# Interface variants of a nanobody designed against an actinomycete phosphatidylinositol-4-phosphate 5-kinase

## The starting design and its site

The starting design is a 119-residue nanobody (VHH) directed at a phosphatidylinositol-4-phosphate 5-kinase from Actinomycetes. The target sequence may represent a single domain of that protein.

Target sequence: MTTMRVEYDDVETEDDLRVTHQGKPFTGEVVERAPGGQVVALTTYFEGMEDGPAAEWYPTGERKAEGAVSYGTAIGVHQTWHRNGTLATHDEFDPKGKLLVRRRWDENGAVLEDRTHHG

Starting design: QLQLVESGGGLVQPGGSLRLSCEASGSDVSIKDMAWYRQAPGKQRELVAWILIDDVRVYADSVKGRFTISRDNAKNTVYLQMNSLRPEDTAIYYCAADVVVRGLIYQHWGKGTPVTVSS

Structure prediction before any mutation:
Amino acid sequence: MTTMRVEYDDVETEDDLRVTHQGKPFTGEVVERAPGGQVVALTTYFEGMEDGPAAEWYPTGERKAEGAVSYGTAIGVHQTWHRNGTLATHDEFDPKGKLLVRRRWDENGAVLEDRTHHG
Amino acid sequence: QLQLVESGGGLVQPGGSLRLSCEASGSDVSIKDMAWYRQAPGKQRELVAWILIDDVRVYADSVKGRFTISRDNAKNTVYLQMNSLRPEDTAIYYCAADVVVRGLIYQHWGKGTPVTVSS
């Protein structure tokens, strides 16, 4: 199955926050680009709702963030990176979007936050 | 654009109480968990209290039994009731909120409200 990918400028956000493409609720990937053409954001939709993987990149191409949502709710592992490529945050969410783990580091790898929540 | 505005800080004697407020305003983004952090001069910013979207509350060991976090979802406001204050609680207190933007988690921060506990 081929995943449809469209540009951010080609979609519309409705008053109820659903995303449409050519007048229809969109299923597929939406990409946003920096002025130089580098992809800086990717968002996945199912029938107009954020659902599936999401990612961001720095304009120079290095990874910046990645994670996933289920109908707009963050699930699973979410991570961000500093510009120098070192891990900046690591979050874990349960299937209902409850944050279970948060770890954060500075650009040199020093721990800034490390907490675990048990339900 | 989401803005977090803290208030309620000030000067208080040891053993006293303060109630901090943080109102979220601006764009209608999906606000999840909210938290209070603090930063004393020369120290790293540290988590004080965290309130999850399902109203589960988590506290740093140094404030358990003295501080209470709560939220009013109708007003998009989080509170920190600080009792039995000690000189060690002196810090700038920051409100933070987790938001979902295009399938990714970001932590937004307020500008902070200073709290001084001194004779």

All structures and outcomes described here are computed rather than measured, and real binding may differ. Residues are numbered sequentially along each chain, not by an antibody scheme.

The nanobody lies across a surface made mostly of β-strands. In its CDR3, L104 and I105 cover largely nonpolar patches, surrounded by hydrogen bonds and salt bridges. CDR2 rests against target K98, L99, R115 and H117, while framework residues Y37 and L47 meet target E113 and R115, respectively. Each mutant is made from, and compared with, the baseline, meaning the best design up to that point.

## The CDR3 tip

R102W replaces a binder arginine that forms a salt bridge with target E32. The predicted effect on affinity is detrimental, and the baseline stands. The mutant cannot be placed reliably on the target, but the loss of a positive charge beside an acidic residue is a plausible cause.

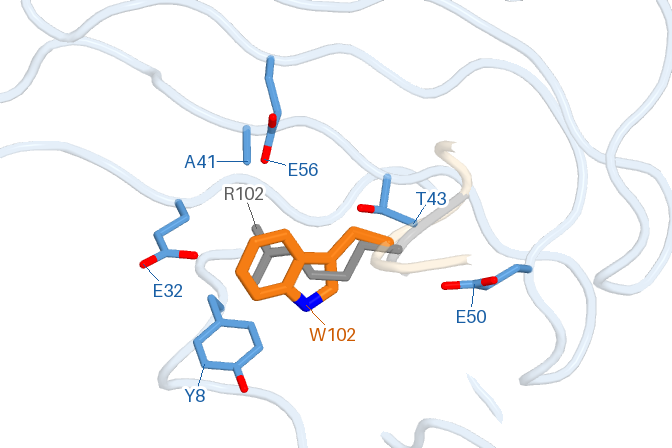
Binder change R102W, with the old side chain in gray, the new one in orange and target residues, including E32, T43, E50 and E56, in blue. Dashes in these pictures mark polar contacts in a single prediction; only those that persist from model to model count as bonds in the text.

I105W enlarges a binder side chain that lies against target A74, H78 and F93. Per the model, it probably lowers affinity, so isoleucine stays. The resulting binding mode is uncertain; the indole ring may be too large for this patch.

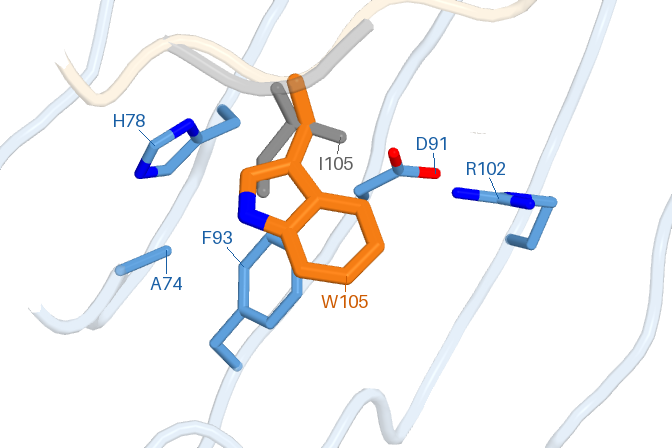
I105W beside target A74, H78, D91, F93 and R102.

G103W adds a side chain to a binder glycine whose backbone hydrogen-bonds to target E50. Compared with the baseline, it is predicted to reduce affinity sharply and is not retained. No dependable pose emerges. Glycine may allow a close approach or a backbone conformation that tryptophan cannot match.

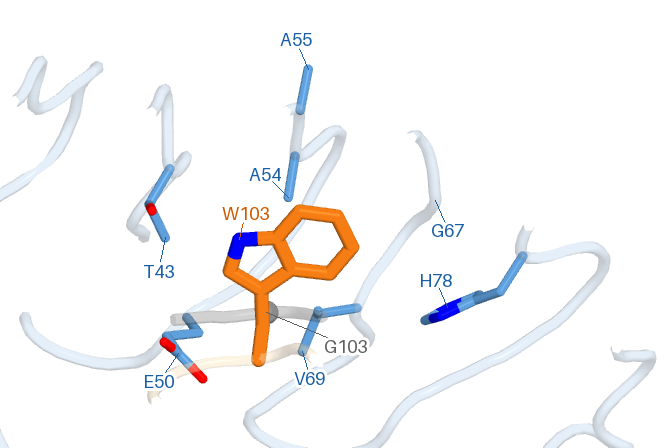
G103W among target T43, E50, A54 and V69.

G103E puts glutamate at the same position, where the binder backbone meets target E50. The expected effect on affinity is strongly detrimental, and glycine is kept. The new contacts are unresolved. Repulsion from E50 could contribute, but the similar result with tryptophan suggests a constraint on space or loop shape.

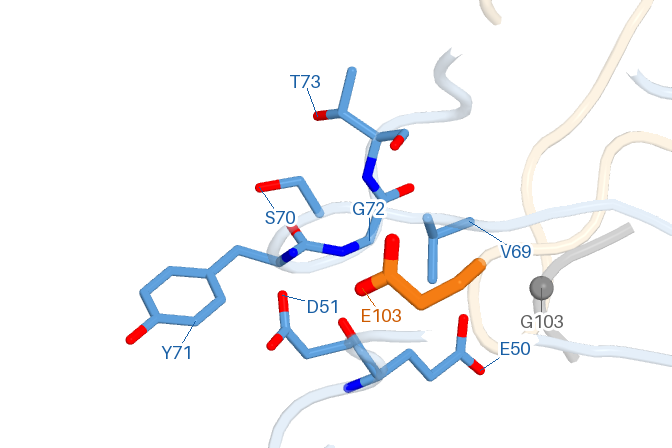
G103E superimposed on the baseline pose, near target E50, D51, V69 and G72.

## The CDR2 edge and the CDR3 center

D54S removes a carboxylate from binder CDR2, where the aspartate only grazes target K98. The model indicates that it probably lowers affinity, and the change is dropped. Neither that marginal contact nor the mutant's uncertain pose explains the result, although longer-range attraction to the lysine may matter.

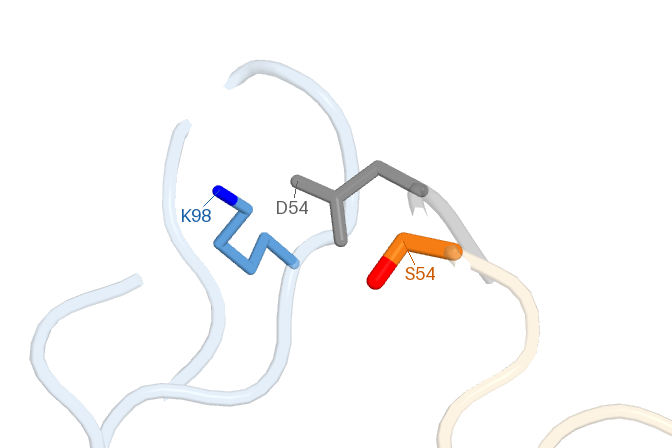
D54S next to target K98.

L104E alters the binder leucine that covers target A54, A55, E56, A65 and E66. It is predicted to reduce affinity greatly relative to the baseline, which is unchanged. The complex is poorly defined, probably because a carboxylate is costly to bury against alanines and beside an acidic residue.

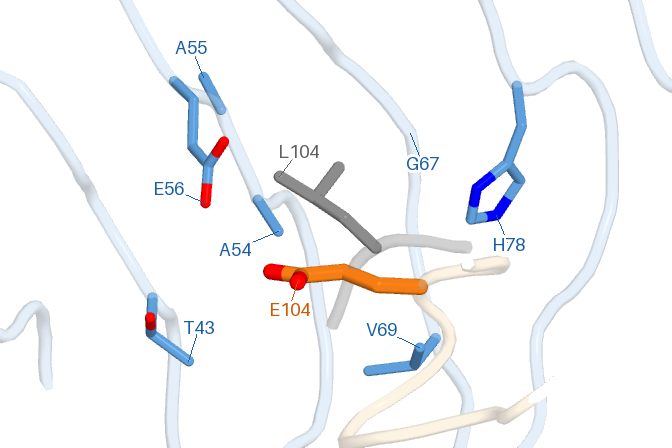
L104E overlaid on the baseline pose, with target A54, A55, E56 and V69.

V101T introduces a hydroxyl at a binder position with no consistent target contact. Its computed effect on affinity is strongly detrimental, so valine remains. The mutant has no reliable placement, and contacts offer no explanation. The valine may help to shape CDR3.

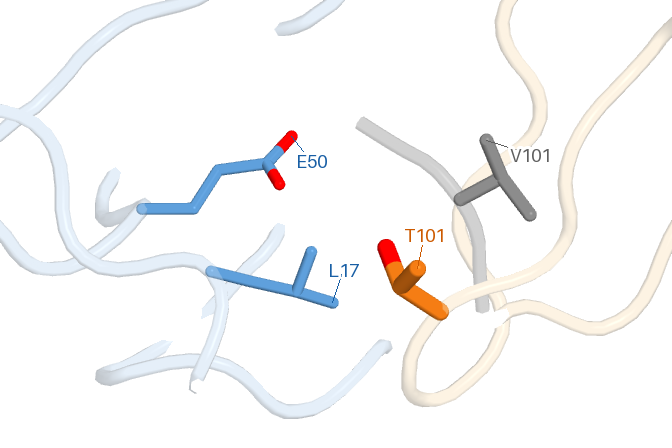
V101T with target L17 and E50.

## The basic patch and its surroundings

V56S exchanges a binder CDR2 valine in marginal contact with target K98. According to the model, it probably boosts affinity, and this mutant becomes the baseline. S56 hydrogen-bonds to K98, while binder W50 gains contact with target R102 and binder D54 settles against K98. A small hydroxyl-bearing side chain likely suits the lysine's charged end better than valine does.

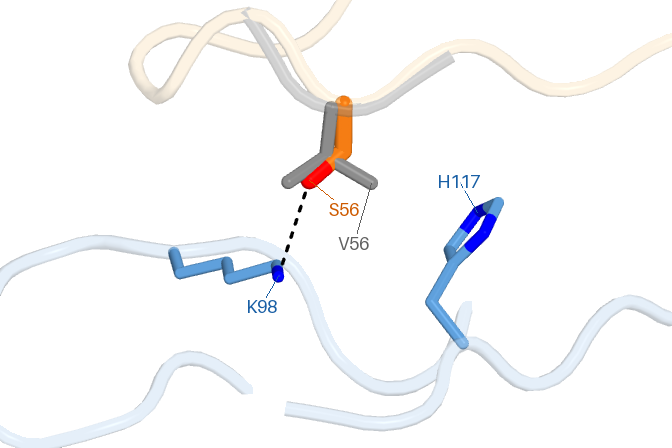
V56S near target K98 and H117.

D98F replaces the binder aspartate that pairs with target R102. Compared with the new baseline, it is predicted to reduce affinity and is set aside. F98 lies against target L99 and R102, and binder Q107 gains a hydrogen bond to that arginine, but binder L52 loses contact with target K98. The added interactions apparently do not make up for the salt bridge.

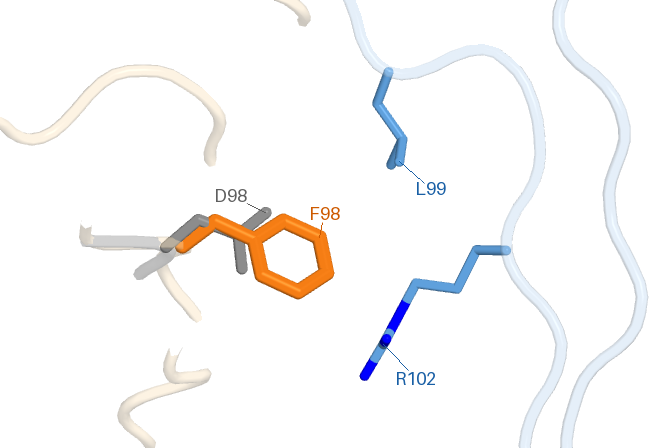
D98F beside target L99 and R102.

Q107N shortens the binder amide that hydrogen-bonds to target R104. The modelled effect on affinity is strongly detrimental, and glutamine is retained. N107 still makes the hydrogen bond and also rests against R104, whereas binder D54 loses its packing against target K98. A shorter reach may shift the nanobody, though these differences hardly account for so large an effect.

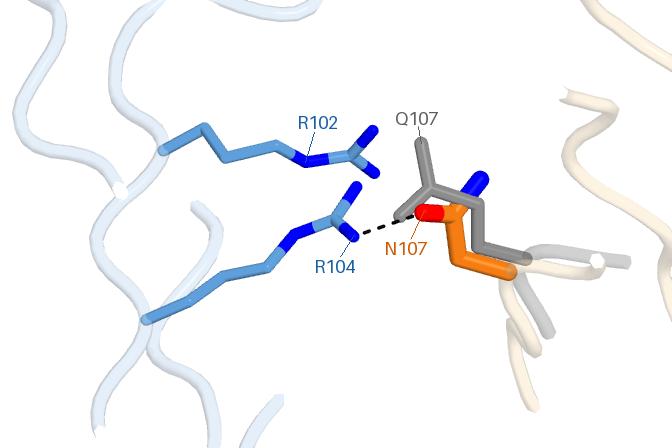
Q107N with target R102 and R104.

V58I adds one carbon to a binder residue that touches target H117. Per the model, it probably leaves affinity about the same, so the baseline keeps valine. I58 contacts the same histidine, suggesting that the extra carbon finds little additional surface.

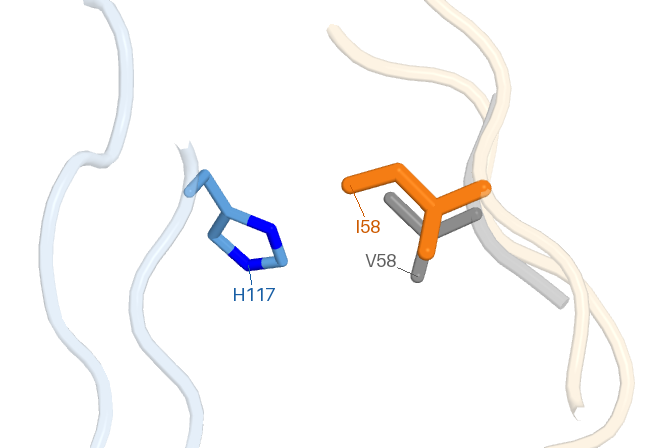
V58I next to target H117.

## CDR3 and CDR2 along the target's strands and loops

I105N places an amide where the binder isoleucine, in the current baseline, contacts target H78 and F93. It is predicted to roughly preserve affinity and is not carried forward. N105 keeps both contacts and adds a backbone hydrogen bond to H78. Elsewhere, binder I53 meets target G97 and K98, while binder R45 approaches the like-charged target R104. Gains and costs may cancel; taken with I105W, this suggests that size matters more than polarity here.

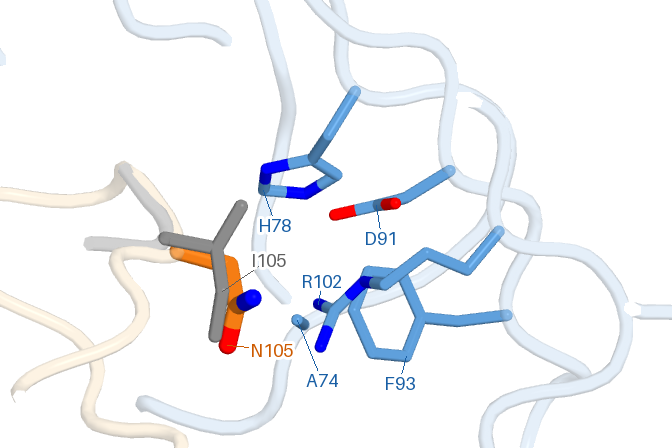
I105N among target A74, H78, D91 and F93.

G103D substitutes aspartate for the binder glycine that bonds through its backbone to target E50. The predicted effect on affinity is strongly detrimental, and the baseline holds. The mutant's placement is uncertain. With aromatic and acidic replacements all disfavored, the simplest inference is that this position accommodates side chains poorly.

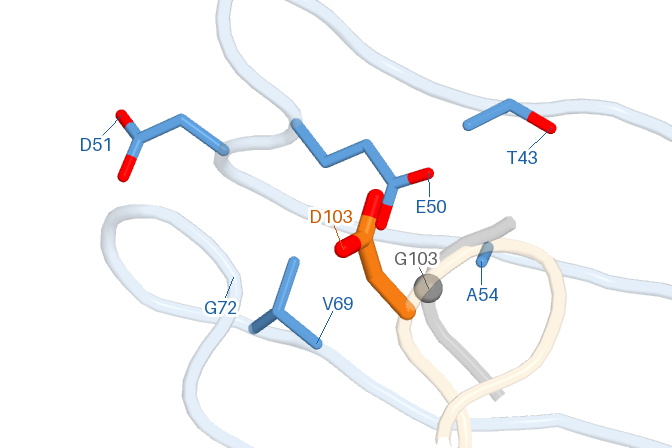
D103 of mutant G103D laid onto the baseline pose, near target T43, E50, D51 and V69.

D54W replaces a binder aspartate that now lies against target K98 and forms a salt bridge with it. The model suggests a large fall in affinity, so aspartate stays. W54 contacts target K96 and K98, but the salt bridge is gone and binder W50 loses contact with target R102. Since serine is also disfavored, the negative charge is probably what counts.

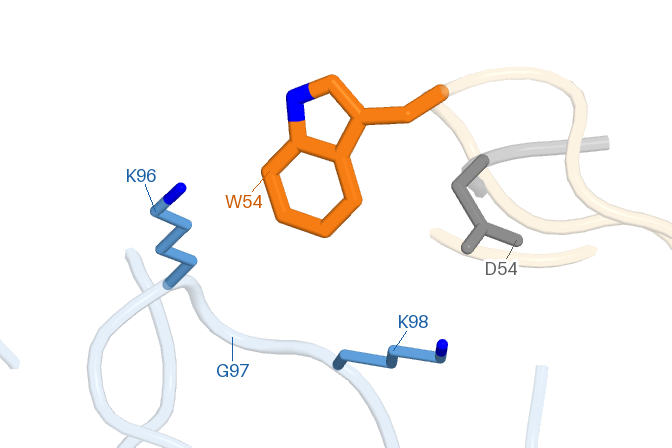
D54W beside target K96, G97 and K98.

V100L lengthens a binder side chain that only brushes target E50, V69, G72 and A74. Compared with the baseline, it is predicted to enhance affinity and is carried forward with V56S. L100 rests on target V69 and G72, probably filling space that valine cannot reach. Binder K32 gains a hydrogen bond to the target G72 backbone, and binder I53 meets target G97. In exchange, binder G103 loses its bond to target E50, and binder I105 its contact with target H78.

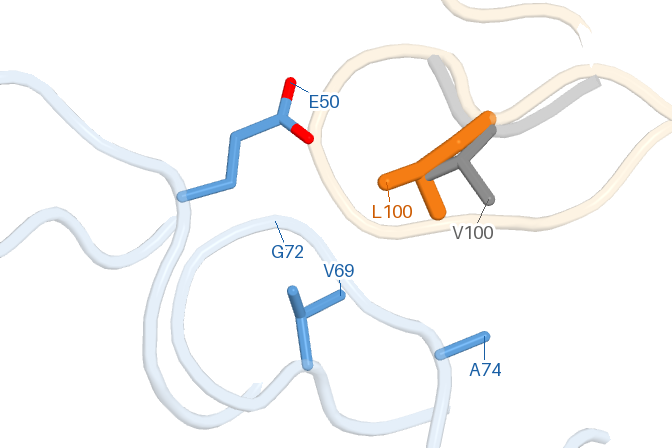
V100L with target E50, V69, G72 and A74.

L52D introduces a charge where the binder leucine contacts target K98 and L99. Per the model, it probably boosts affinity, and it joins the baseline. D52 forms a salt bridge with K98, which likely suits this basic site better than nonpolar contact does. Binder W50 regains target H117, binder G103 recovers its bond to target E50, and the hydrogen bond from binder K32 moves from the backbone of target G72 to that of G97. Binder I53 leaves G97, and binder D54 loses its packing against K98 but remains salt-bridged to it.

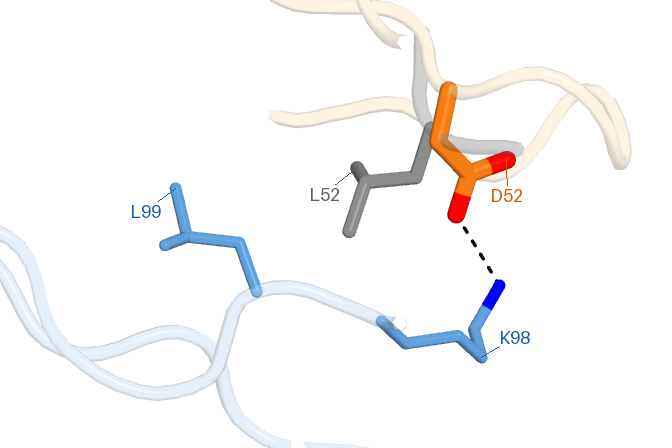
L52D beside target K98 and L99.

## The complete interface

The best design overall is V56S+V100L+L52D. Its interface is confidently modelled, and its predicted affinity is far better than that of the starting design.

Final design: QLQLVESGGGLVQPGGSLRLSCEASGSDVSIKDMAWYRQAPGKQRELVAWIDIDDSRVYADSVKGRFTISRDNAKNTVYLQMNSLRPEDTAIYYCAADVLVRGLIYQHWGKGTPVTVSS

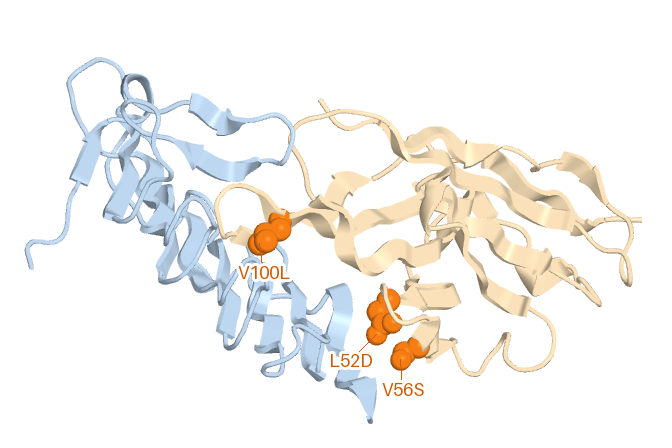
The whole final complex, with the target in pale blue, the binder in pale orange and the changed side chains D52, S56 and L100 as orange spheres.

The predictions favor a binder with a nonpolar CDR3 center and complementary charges on either side. At the center, leucines at binder positions 100 and 104 cover target V69 and G72 and the alanine-rich strands, respectively. Position 105 takes a medium-sized residue, isoleucine or asparagine, against target F93. Binder G103 and V101 are preferred over the replacements tried, possibly for loop shape.

On the acidic side, binder R102 pairs with target E32 and E56, and binder Y106 hydrogen-bonds to E56. On the basic side, the predictions favor binder D52, D54 and S56 around target K98, binder D98 opposite target R102, and the full length of binder Q107 at target R104. Binder Y37, L47 and W50 extend the interface but are untested, and position 58 accepts valine or isoleucine.

The predictions argue against bulky or acidic residues at binder position 103, an acid at 104, tryptophan at 105, and removal of the charges at 54, 98 or 102. Even conservative changes such as V101T and Q107N carry large predicted costs.